Designing a minibinder for a Catonella arginase family protein

The target is an arginase family protein from Catonella.

Target sequence: MLYLHNFTEVYEKQDFYKNFDYKIFENKKLSGVRGYMDEESGKYLLDEIKNTGELSALHFLDSGNYHHLSRLYIDLIKHPFNLVVYDNHTDMQFSAFGNILSCGSWIADIYENCENVRNIIIIGANEKYIKDCEFKNNDKIIFACSIFDVNMAENNLPIYISVDKDVLSKEEFVSDWDQGKMSLATLTEELHYLAGHYNIIGADVCGEPFIGDDYNIGLSNNINKELANIFVDILYEI

Starting binder: SEIEELEEEIEELQEEAIEILEEMLEEGIINERQFKYAKEFVEYFADYPKSEGVAYAEYKIEILEEHFDMFKKVLEKERRKR

Folding the sequences together gives this model.
Amino acid sequence: MLYLHNFTEVYEKQDFYKNFDYKIFENKKLSGVRGYMDEESGKYLLDEIKNTGELSALHFLDSGNYHHLSRLYIDLIKHPFNLVVYDNHTDMQFSAFGNILSCGSWIADIYENCENVRNIIIIGANEKYIKDCEFKNNDKIIFACSIFDVNMAENNLPIYISVDKDVLSKEEFVSDWDQGKMSLATLTEELHYLAGHYNIIGADVCGEPFIGDDYNIGLSNNINKELANIFVDILYEI
Amino acid sequence: SEIEELEEEIEELQEEAIEILEEMLEEGIINERQFKYAKEFVEYFADYPKSEGVAYAEYKIEILEEHFDMFKKVLEKERRKR
Repeated sequence: MLYLHNFTEVYEKQDFYKNFDYKIFENKKLSGVRGYMDEESGKYLLDEIKNTGELSALHFLDSGNYHHLSRLYIDLIKHPFNLVVYDNHTDMQFSAFGNILSCGSWIADIYENCENVRNIIIIGANEKYIKDCEFKNNDKIIFACSIFDVNMAENNLPIYISVDKDVLSKEEFVSDWDQGKMSLATLTEELHYLAGHYNIIGADVCGEPFIGDDYNIGLSNNINKELANIFVDILYEI
Repeated sequence: SEIEELEEEIEELQEEAIEILEEMLEEGIINERQFKYAKEFVEYFADYPKSEGVAYAEYKIEILEEHFDMFKKVLEKERRKR
């Protein structure tokens, strides 16, 4: 099952999901969720996920402006696990407002508040953001260029995987955030490796292009189809 | 031109948003660390490349307006607690 959080209408211009079982959360009119998530909108989304969503699924979260929705899915995991994040950014900035989650702070919030998350692995983050990160010298937080460089304590734990497509090179497609250097082939290889070596609790994908960028929305559609094929075989046996 | 007008609006919104963050810092509603990161977030969206066109500039303006409104709501809420 694919779950799509349709905030910007970007998925209406795509078709990758139509060959799978899918559900769409129509959140286009929801305010207080772009770049941050206010208390009222957070409660609404969490209730929607609990009532009609599914943790053991692939979740599409729209633009990177909504990456903080991963925090809501992670809240449903009630046992120890490791978090693996593919992202050009660290997402470990502190929110200016302690009770308001943001797309730039959601991993910092997990670090401080989620005891079940034992290790946080961030793959592909730009060195300039790592240098500015207050948590870069913490044993729980692992920054790497590749999952193959990572030596995790408690490596028998299941994992949750979060992919921001802005980890990919602009040669693959252009998102609405600044981008990294990873090829799609490398990302695909690493995700197959993770699936073969760990129990995957669930996964999500964000990093969609600007809604007005039809060319890159088409490229994103192809990338999303490839990611869906990887995860559906792992999470759901049809 | 239309793009120049939108760029001016982006600059104005950035300035207004940073002013609210400065008020929050002075009043102790946020600390220096929180101010730094919120300001960096505003500055990221205000840094609009001219080559992106009108639709992208309007997109950036929408995001800045939403954050400005959110900052104002938090400031007003915290002042009422006094």

All structures and binding outcomes here are computational predictions, not measurements.

Problem: Step 1 makes the binder edits E40D and M70L. Glu40 on helix 2 grazes target Gln93, while Met70 on helix 3 rests against target Tyr36, Phe97 and Ile100. What do shorter side chains do?

Solution: They are predicted to be tolerated, and the starting design remains the current lead. Asp40 has no stable partner and Leu70 keeps only target Tyr36, suggesting that methionine's extra reach is dispensable.

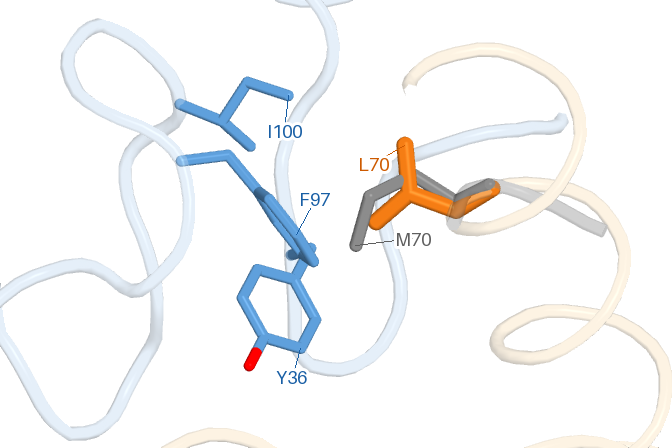
M70L beside target Tyr36, Phe97 and Ile100, with the old side chain gray, the new orange and target residues blue. Dashes in these pictures mark polar contacts in a single prediction; some don't hold up in repeat predictions, and the text doesn't count them.

Problem: Step 2 combines L21V, Y44H, Y59F and F71Y. Leu21 brushes target Phe97, which Phe71 also contacts. Tyr44 hydrogen-bonds to the target's Asp178 backbone, and Tyr59 to target Asn65 and Asp176. What happens?

Solution: The modelled interaction gets much weaker, with no reliable placement of the binder. Phe59 lacks tyrosine's hydrogen-bonding hydroxyl, one of several possible causes.

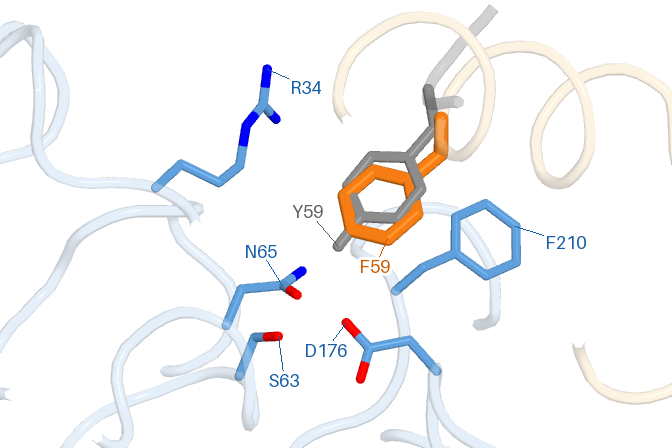
Y59F near target Asn65, Asp176 and Phe210.

Problem: Step 3 puts A55F and E66Q into helix 3. Ala55 touches target Phe210, and Glu66 forms a salt bridge with target Arg34. How does binding respond?

Solution: The pair is predicted to weaken binding. Phe55 reaches target Phe210, Ile211 and Gly212, while Gln66 still touches target Arg34. Losing the charge pair, and binder Tyr56's hydrogen bond to target Asp176, may outweigh the added packing.

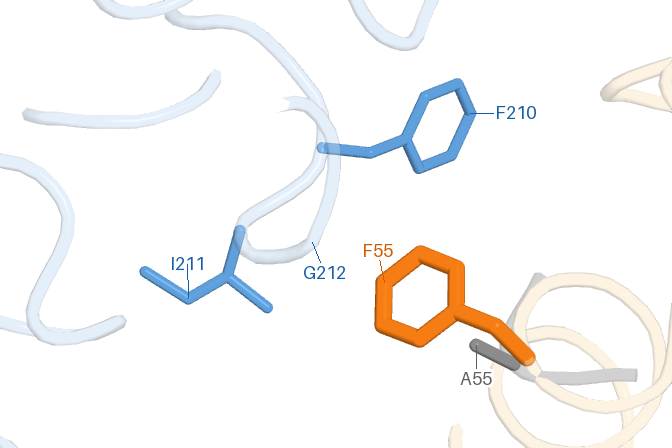
A55F with target Phe210, Ile211 and Gly212.

Problem: Step 4 tries Q34L, F41I, Y44F and E66V. Gln34 contacts target Ala96, Phe41 and Tyr44 share target Trp177, and Glu66 pairs with target Arg34. How does this less polar surface fare?

Solution: It is predicted to be severely damaging, and no dependable complex emerges. Removing a charge, a hydroxyl and a ring together leaves the cause open.

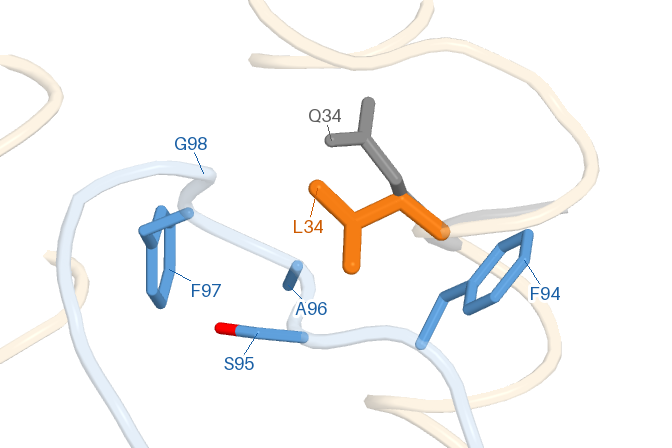
Q34L overlaid on the earlier pose, near target Ser95, Ala96 and Phe97.

Problem: Step 5 pairs E66V with V74L on helix 3. Glu66 bridges to target Arg34, and Val74 lies against target Phe97. What follows?

Solution: Predicted binding weakens sharply, leaving the binder's position uncertain. Valine cannot form the salt bridge, although the larger Leu74 could also contribute.

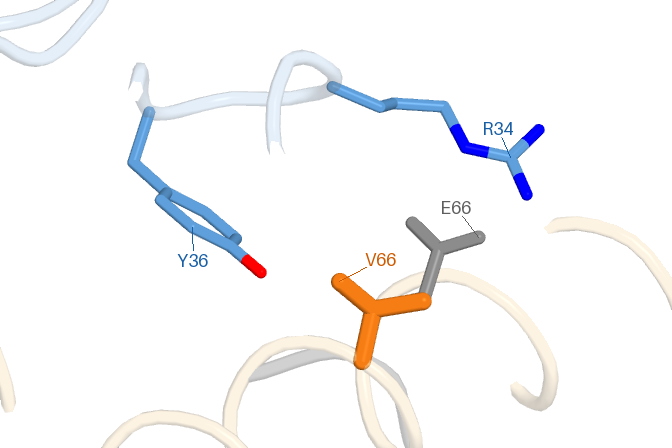
E66V overlaid on the earlier pose, beside target Arg34 and Tyr36.

Problem: Step 6 introduces Y44N and F71W. Tyr44 engages target Trp177 and Asp178, while Phe71 meets target Phe97. What comes of shrinking one and enlarging the other?

Solution: The modelled interaction gets weaker. Asn44 has no lasting contact, and Trp71 only skims target Ala96. Both original rings probably fit their aromatic partners better.

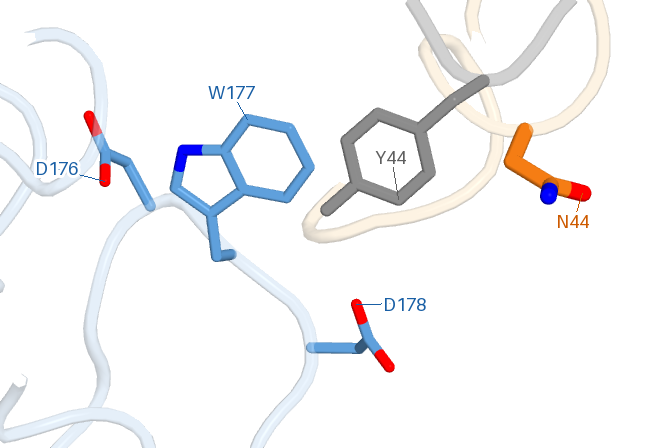
Y44N beside target Asp176, Trp177 and Asp178.

Problem: Step 7 makes R33N and E66K. Arg33 on helix 2 forms a salt bridge with target Glu134, as Glu66 does with target Arg34. How does changing these charges play out?

Solution: It is predicted to weaken binding greatly, with no trustworthy pose. Repulsion between binder Lys66 and target Arg34 is a plausible contributor.

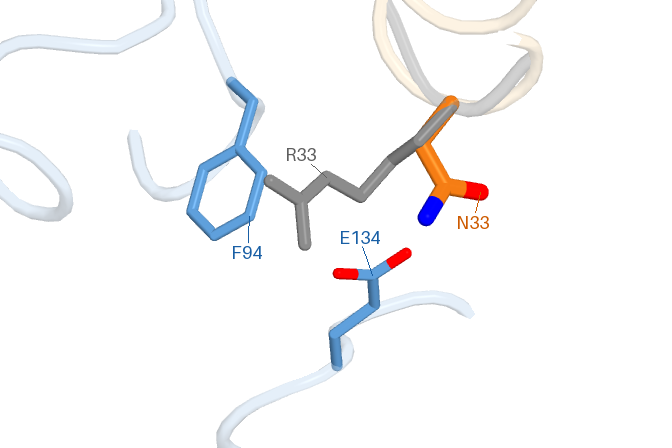
R33N overlaid on the earlier pose, with target Phe94 and Glu134.

Problem: Step 8 applies Y59H and E66I to helix 3. Tyr59 contacts target Asn65, Asp176 and Phe210, and Glu66 pairs with target Arg34. What is the effect?

Solution: The modelled interaction becomes far weaker and its geometry unclear. Histidine may fall short of tyrosine's partners, and isoleucine offers no charge.

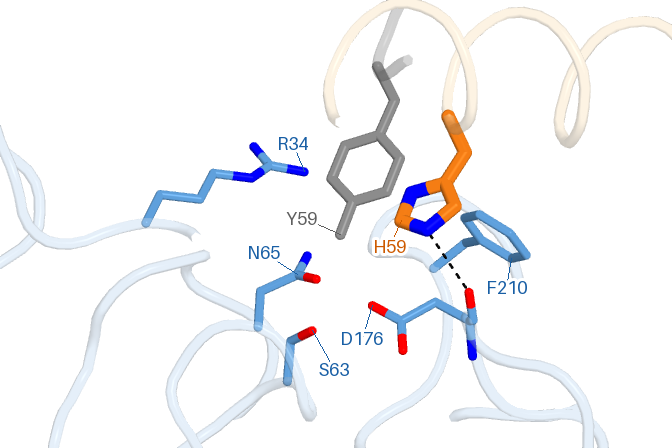
Y59H among target Arg34, Asn65, Asp176 and Phe210.

Problem: Step 9 brings L21Y, E40K, E66Q and F71Y. Leu21 and Phe71 border target Phe97, Glu40 grazes target Gln93, and Glu66 bridges to target Arg34. Which way does binding move?

Solution: The set is predicted to be highly damaging, and the binder cannot be placed reliably. Neutralizing Glu66 or bringing hydroxyls into a nonpolar patch could be responsible.

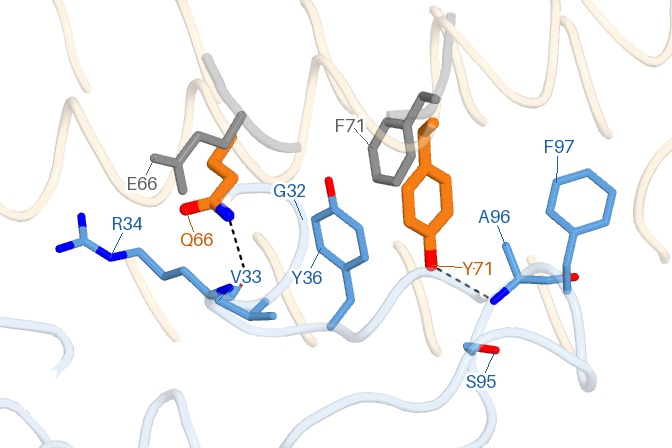
E66Q and F71Y near target Arg34, Tyr36 and Phe97.

Problem: Step 10 places A38I and F41V in helix 2. Ala38 brushes target Ala96, while Phe41 sits against target Cys103 and Trp177. What does redistributing bulk do?

Solution: It is predicted to weaken binding. Ile38 packs against target Ala96 and Phe97, but Val41 loses steady contact, probably because valine is too short.

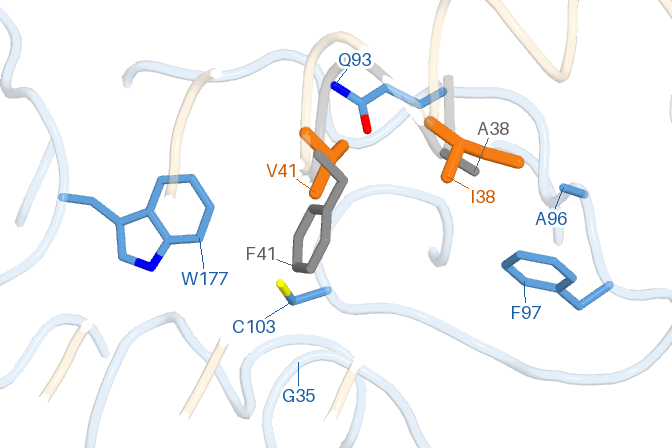
F41V and A38I with target Ala96, Phe97, Cys103 and Trp177.

Problem: Step 11 tests Q34Y and Y37L on helix 2. Gln34 touches target Ala96, and Tyr37 lies across target Gln93, Phe94 and Glu134. What results?

Solution: The modelled interaction gets much weaker, with no convincing arrangement. Tyr34 might crowd the target loop, but the edits cannot be separated.

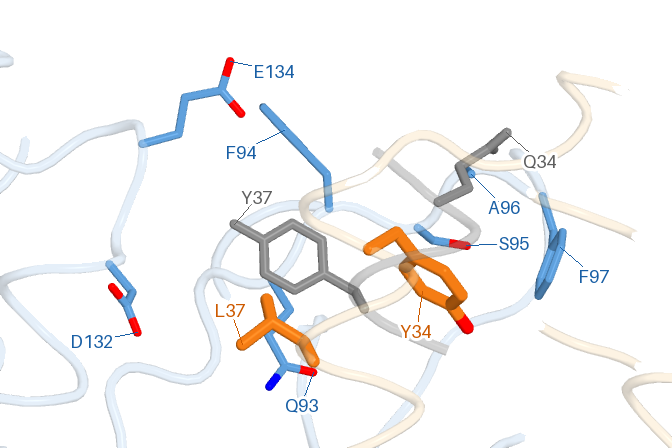
Q34Y and Y37L near target Gln93, Phe94, Ala96 and Glu134.

Problem: Step 12 tests R33Q and Y37S. Arg33 and Tyr37 both contact target Phe94 and Glu134, with Arg33 supplying a salt bridge. How do smaller polar residues fare?

Solution: They are predicted to strengthen binding greatly, and this becomes the current lead. Gln33 keeps target Phe94 and hydrogen-bonds to target Glu134, while Ser37 makes only light contact. Binder Glu40 gains a hydrogen bond to target Gln93, and binder Phe41 and Tyr48 add packing. Less bulk may let helix 2 settle better.

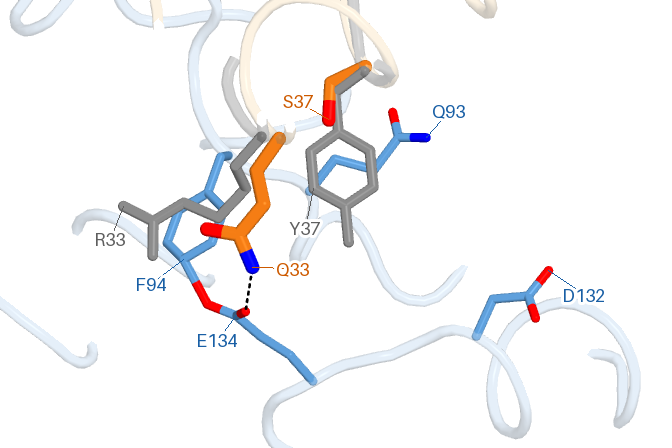
Y37S and R33Q with target Gln93, Phe94 and Glu134.

Problem: Step 13 adds M24A, S37P, Y44Q and M70L to that lead. Both methionines touch target Phe97, Ser37 skims target Gln93 and Phe94, and Tyr44 hydrogen-bonds to target Asp178. What happens?

Solution: Predicted binding weakens greatly. The binder shifts, Ala24 loses contact, and Gln44 keeps target Trp177 without the hydrogen bonds. Pro37 meets target Phe94 but may distort helix 2.

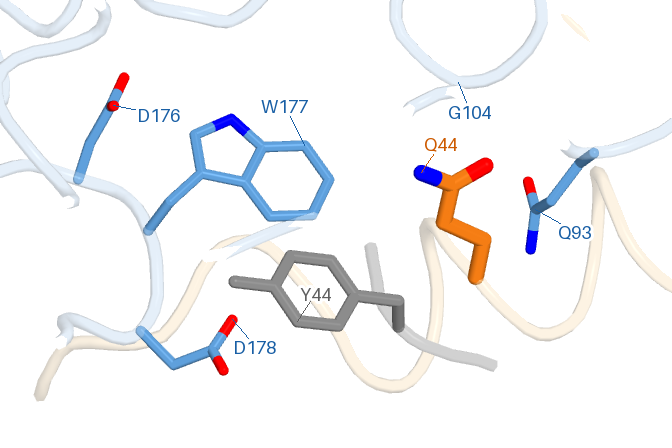
Y44Q beside target Asp176, Trp177 and Asp178.

Problem: Step 14 combines L21V and F71W. In the current lead, Leu21 on helix 1 and Phe71 on helix 3 both press against target Phe97. What does resizing them do?

Solution: It is predicted to be very damaging. Trp71 contacts target Ala96 and Phe97, but binder Val21 and Met24 lose that ring, suggesting a disrupted hydrophobic cluster.

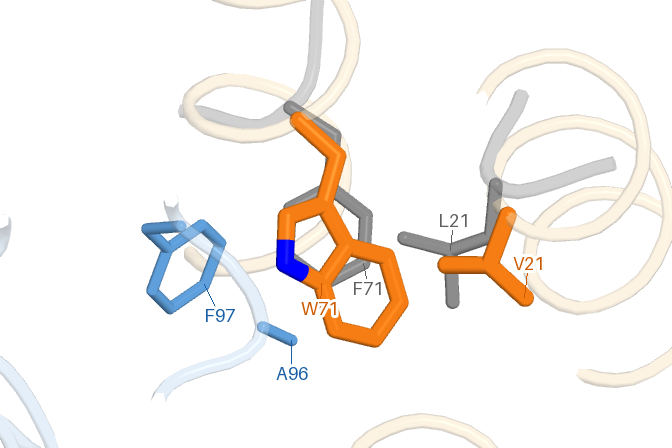
F71W and L21V around target Ala96 and Phe97.

Problem: Step 15 makes I30L and A38G. Ile30, in a binder loop, touches target Phe97, and Ala38 grazes target Ala96. How does binding respond?

Solution: The modelled interaction gets weaker. Leu30 moves to target Ala96, and binder Leu21 and Met24 lose target Phe97. Branching may matter in this cluster, and glycine may loosen helix 2.

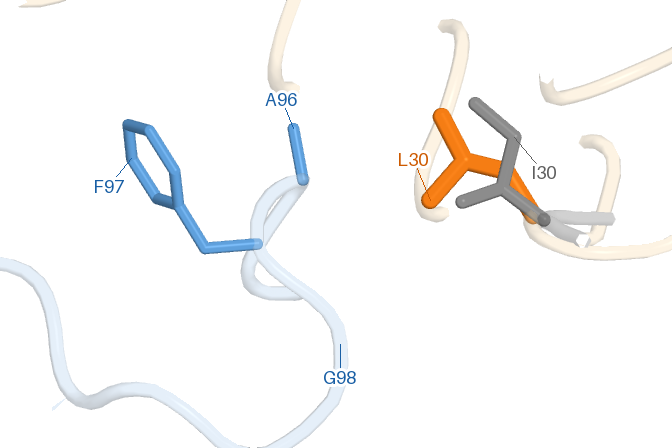
I30L beside target Ala96, Phe97 and Gly98.

Problem: Step 16 tries Q33R, F41M, Y48R and M70L. Gln33 bonds to target Glu134, Phe41 meets target Cys103 and Gly104, Tyr48 covers target Asp176 through Asp178, and Met70 touches target Tyr36 and Phe97. What is the net effect?

Solution: Predicted binding is about unchanged, so the current lead stays. Arg33 regains its salt bridge, Met41 and Leu70 contact target Tyr36, and Arg48 merely brushes target Trp177. Gains and losses may cancel.

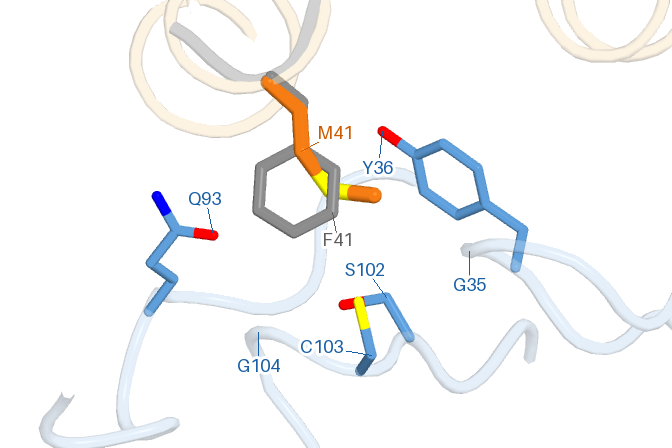
F41M near target Tyr36, Cys103 and Gly104.

Problem: Step 17 introduces F45Q, G53T, V54P and E58R. Phe45 on helix 2 leans on target Trp177, while the others, around the start of helix 3, have no stable target partners. What follows?

Solution: The set is predicted to strengthen binding and is carried forward. Gln45 lightly touches target Asn65 and Trp177, and the other three still lack steady contacts. Binder Phe41 gains target Gly35 and Tyr36, while binder Tyr59 loses its bond to target Asn65. These contacts do not clearly explain the gain.

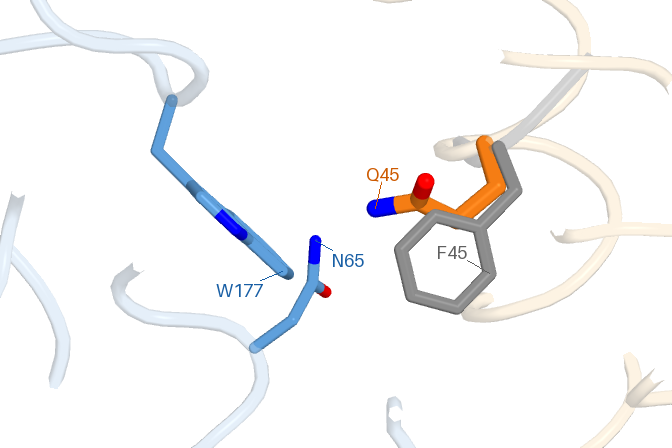
F45Q with target Asn65 and Trp177.

The best design carries R33Q, Y37S, F45Q, G53T, V54P and E58R. Its interface is modelled with confidence, and it is predicted to bind far better than the start.

Final sequence: SEIEELEEEIEELQEEAIEILEEMLEEGIINEQQFKSAKEFVEYQADYPKSETPAYARYKIEILEEHFDMFKKVLEKERRKR

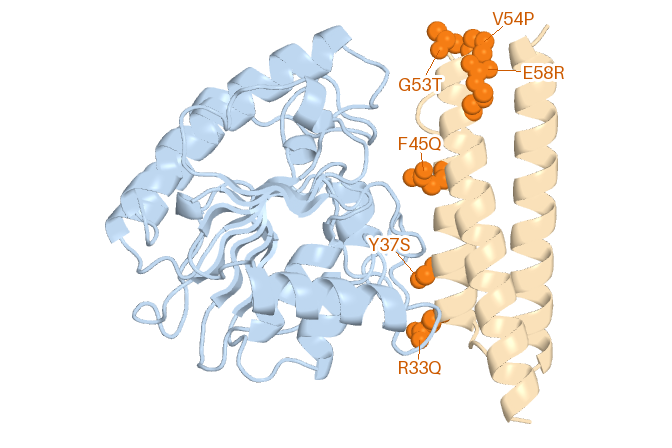
The final complex, with the target pale blue, the binder pale orange and side chains that differ from the start as orange spheres.

The predictions favor a hydrophobic cluster of binder Leu21, Met24, Ile30, Phe71 and Val74 around target Phe97. They favor tyrosines that both pack and hydrogen-bond: Tyr44 at target Trp177 and Asp178, and Tyr59 at target Phe210 and Asp176. Acidic Glu62 and Glu66 complement target Arg34. Binder position 41 appears to need a long nonpolar side chain, while polar Gln33 and small Ser37 together suit the target's Gln93 and Phe94.

The edits to avoid are replacements of binder Tyr44, Tyr59, Glu66 or Phe71, short branched residues at 41, and proline or glycine in the middle of helix 2. Each accompanies weaker predicted binding whenever tried, though always alongside other edits, so individual blame remains an inference.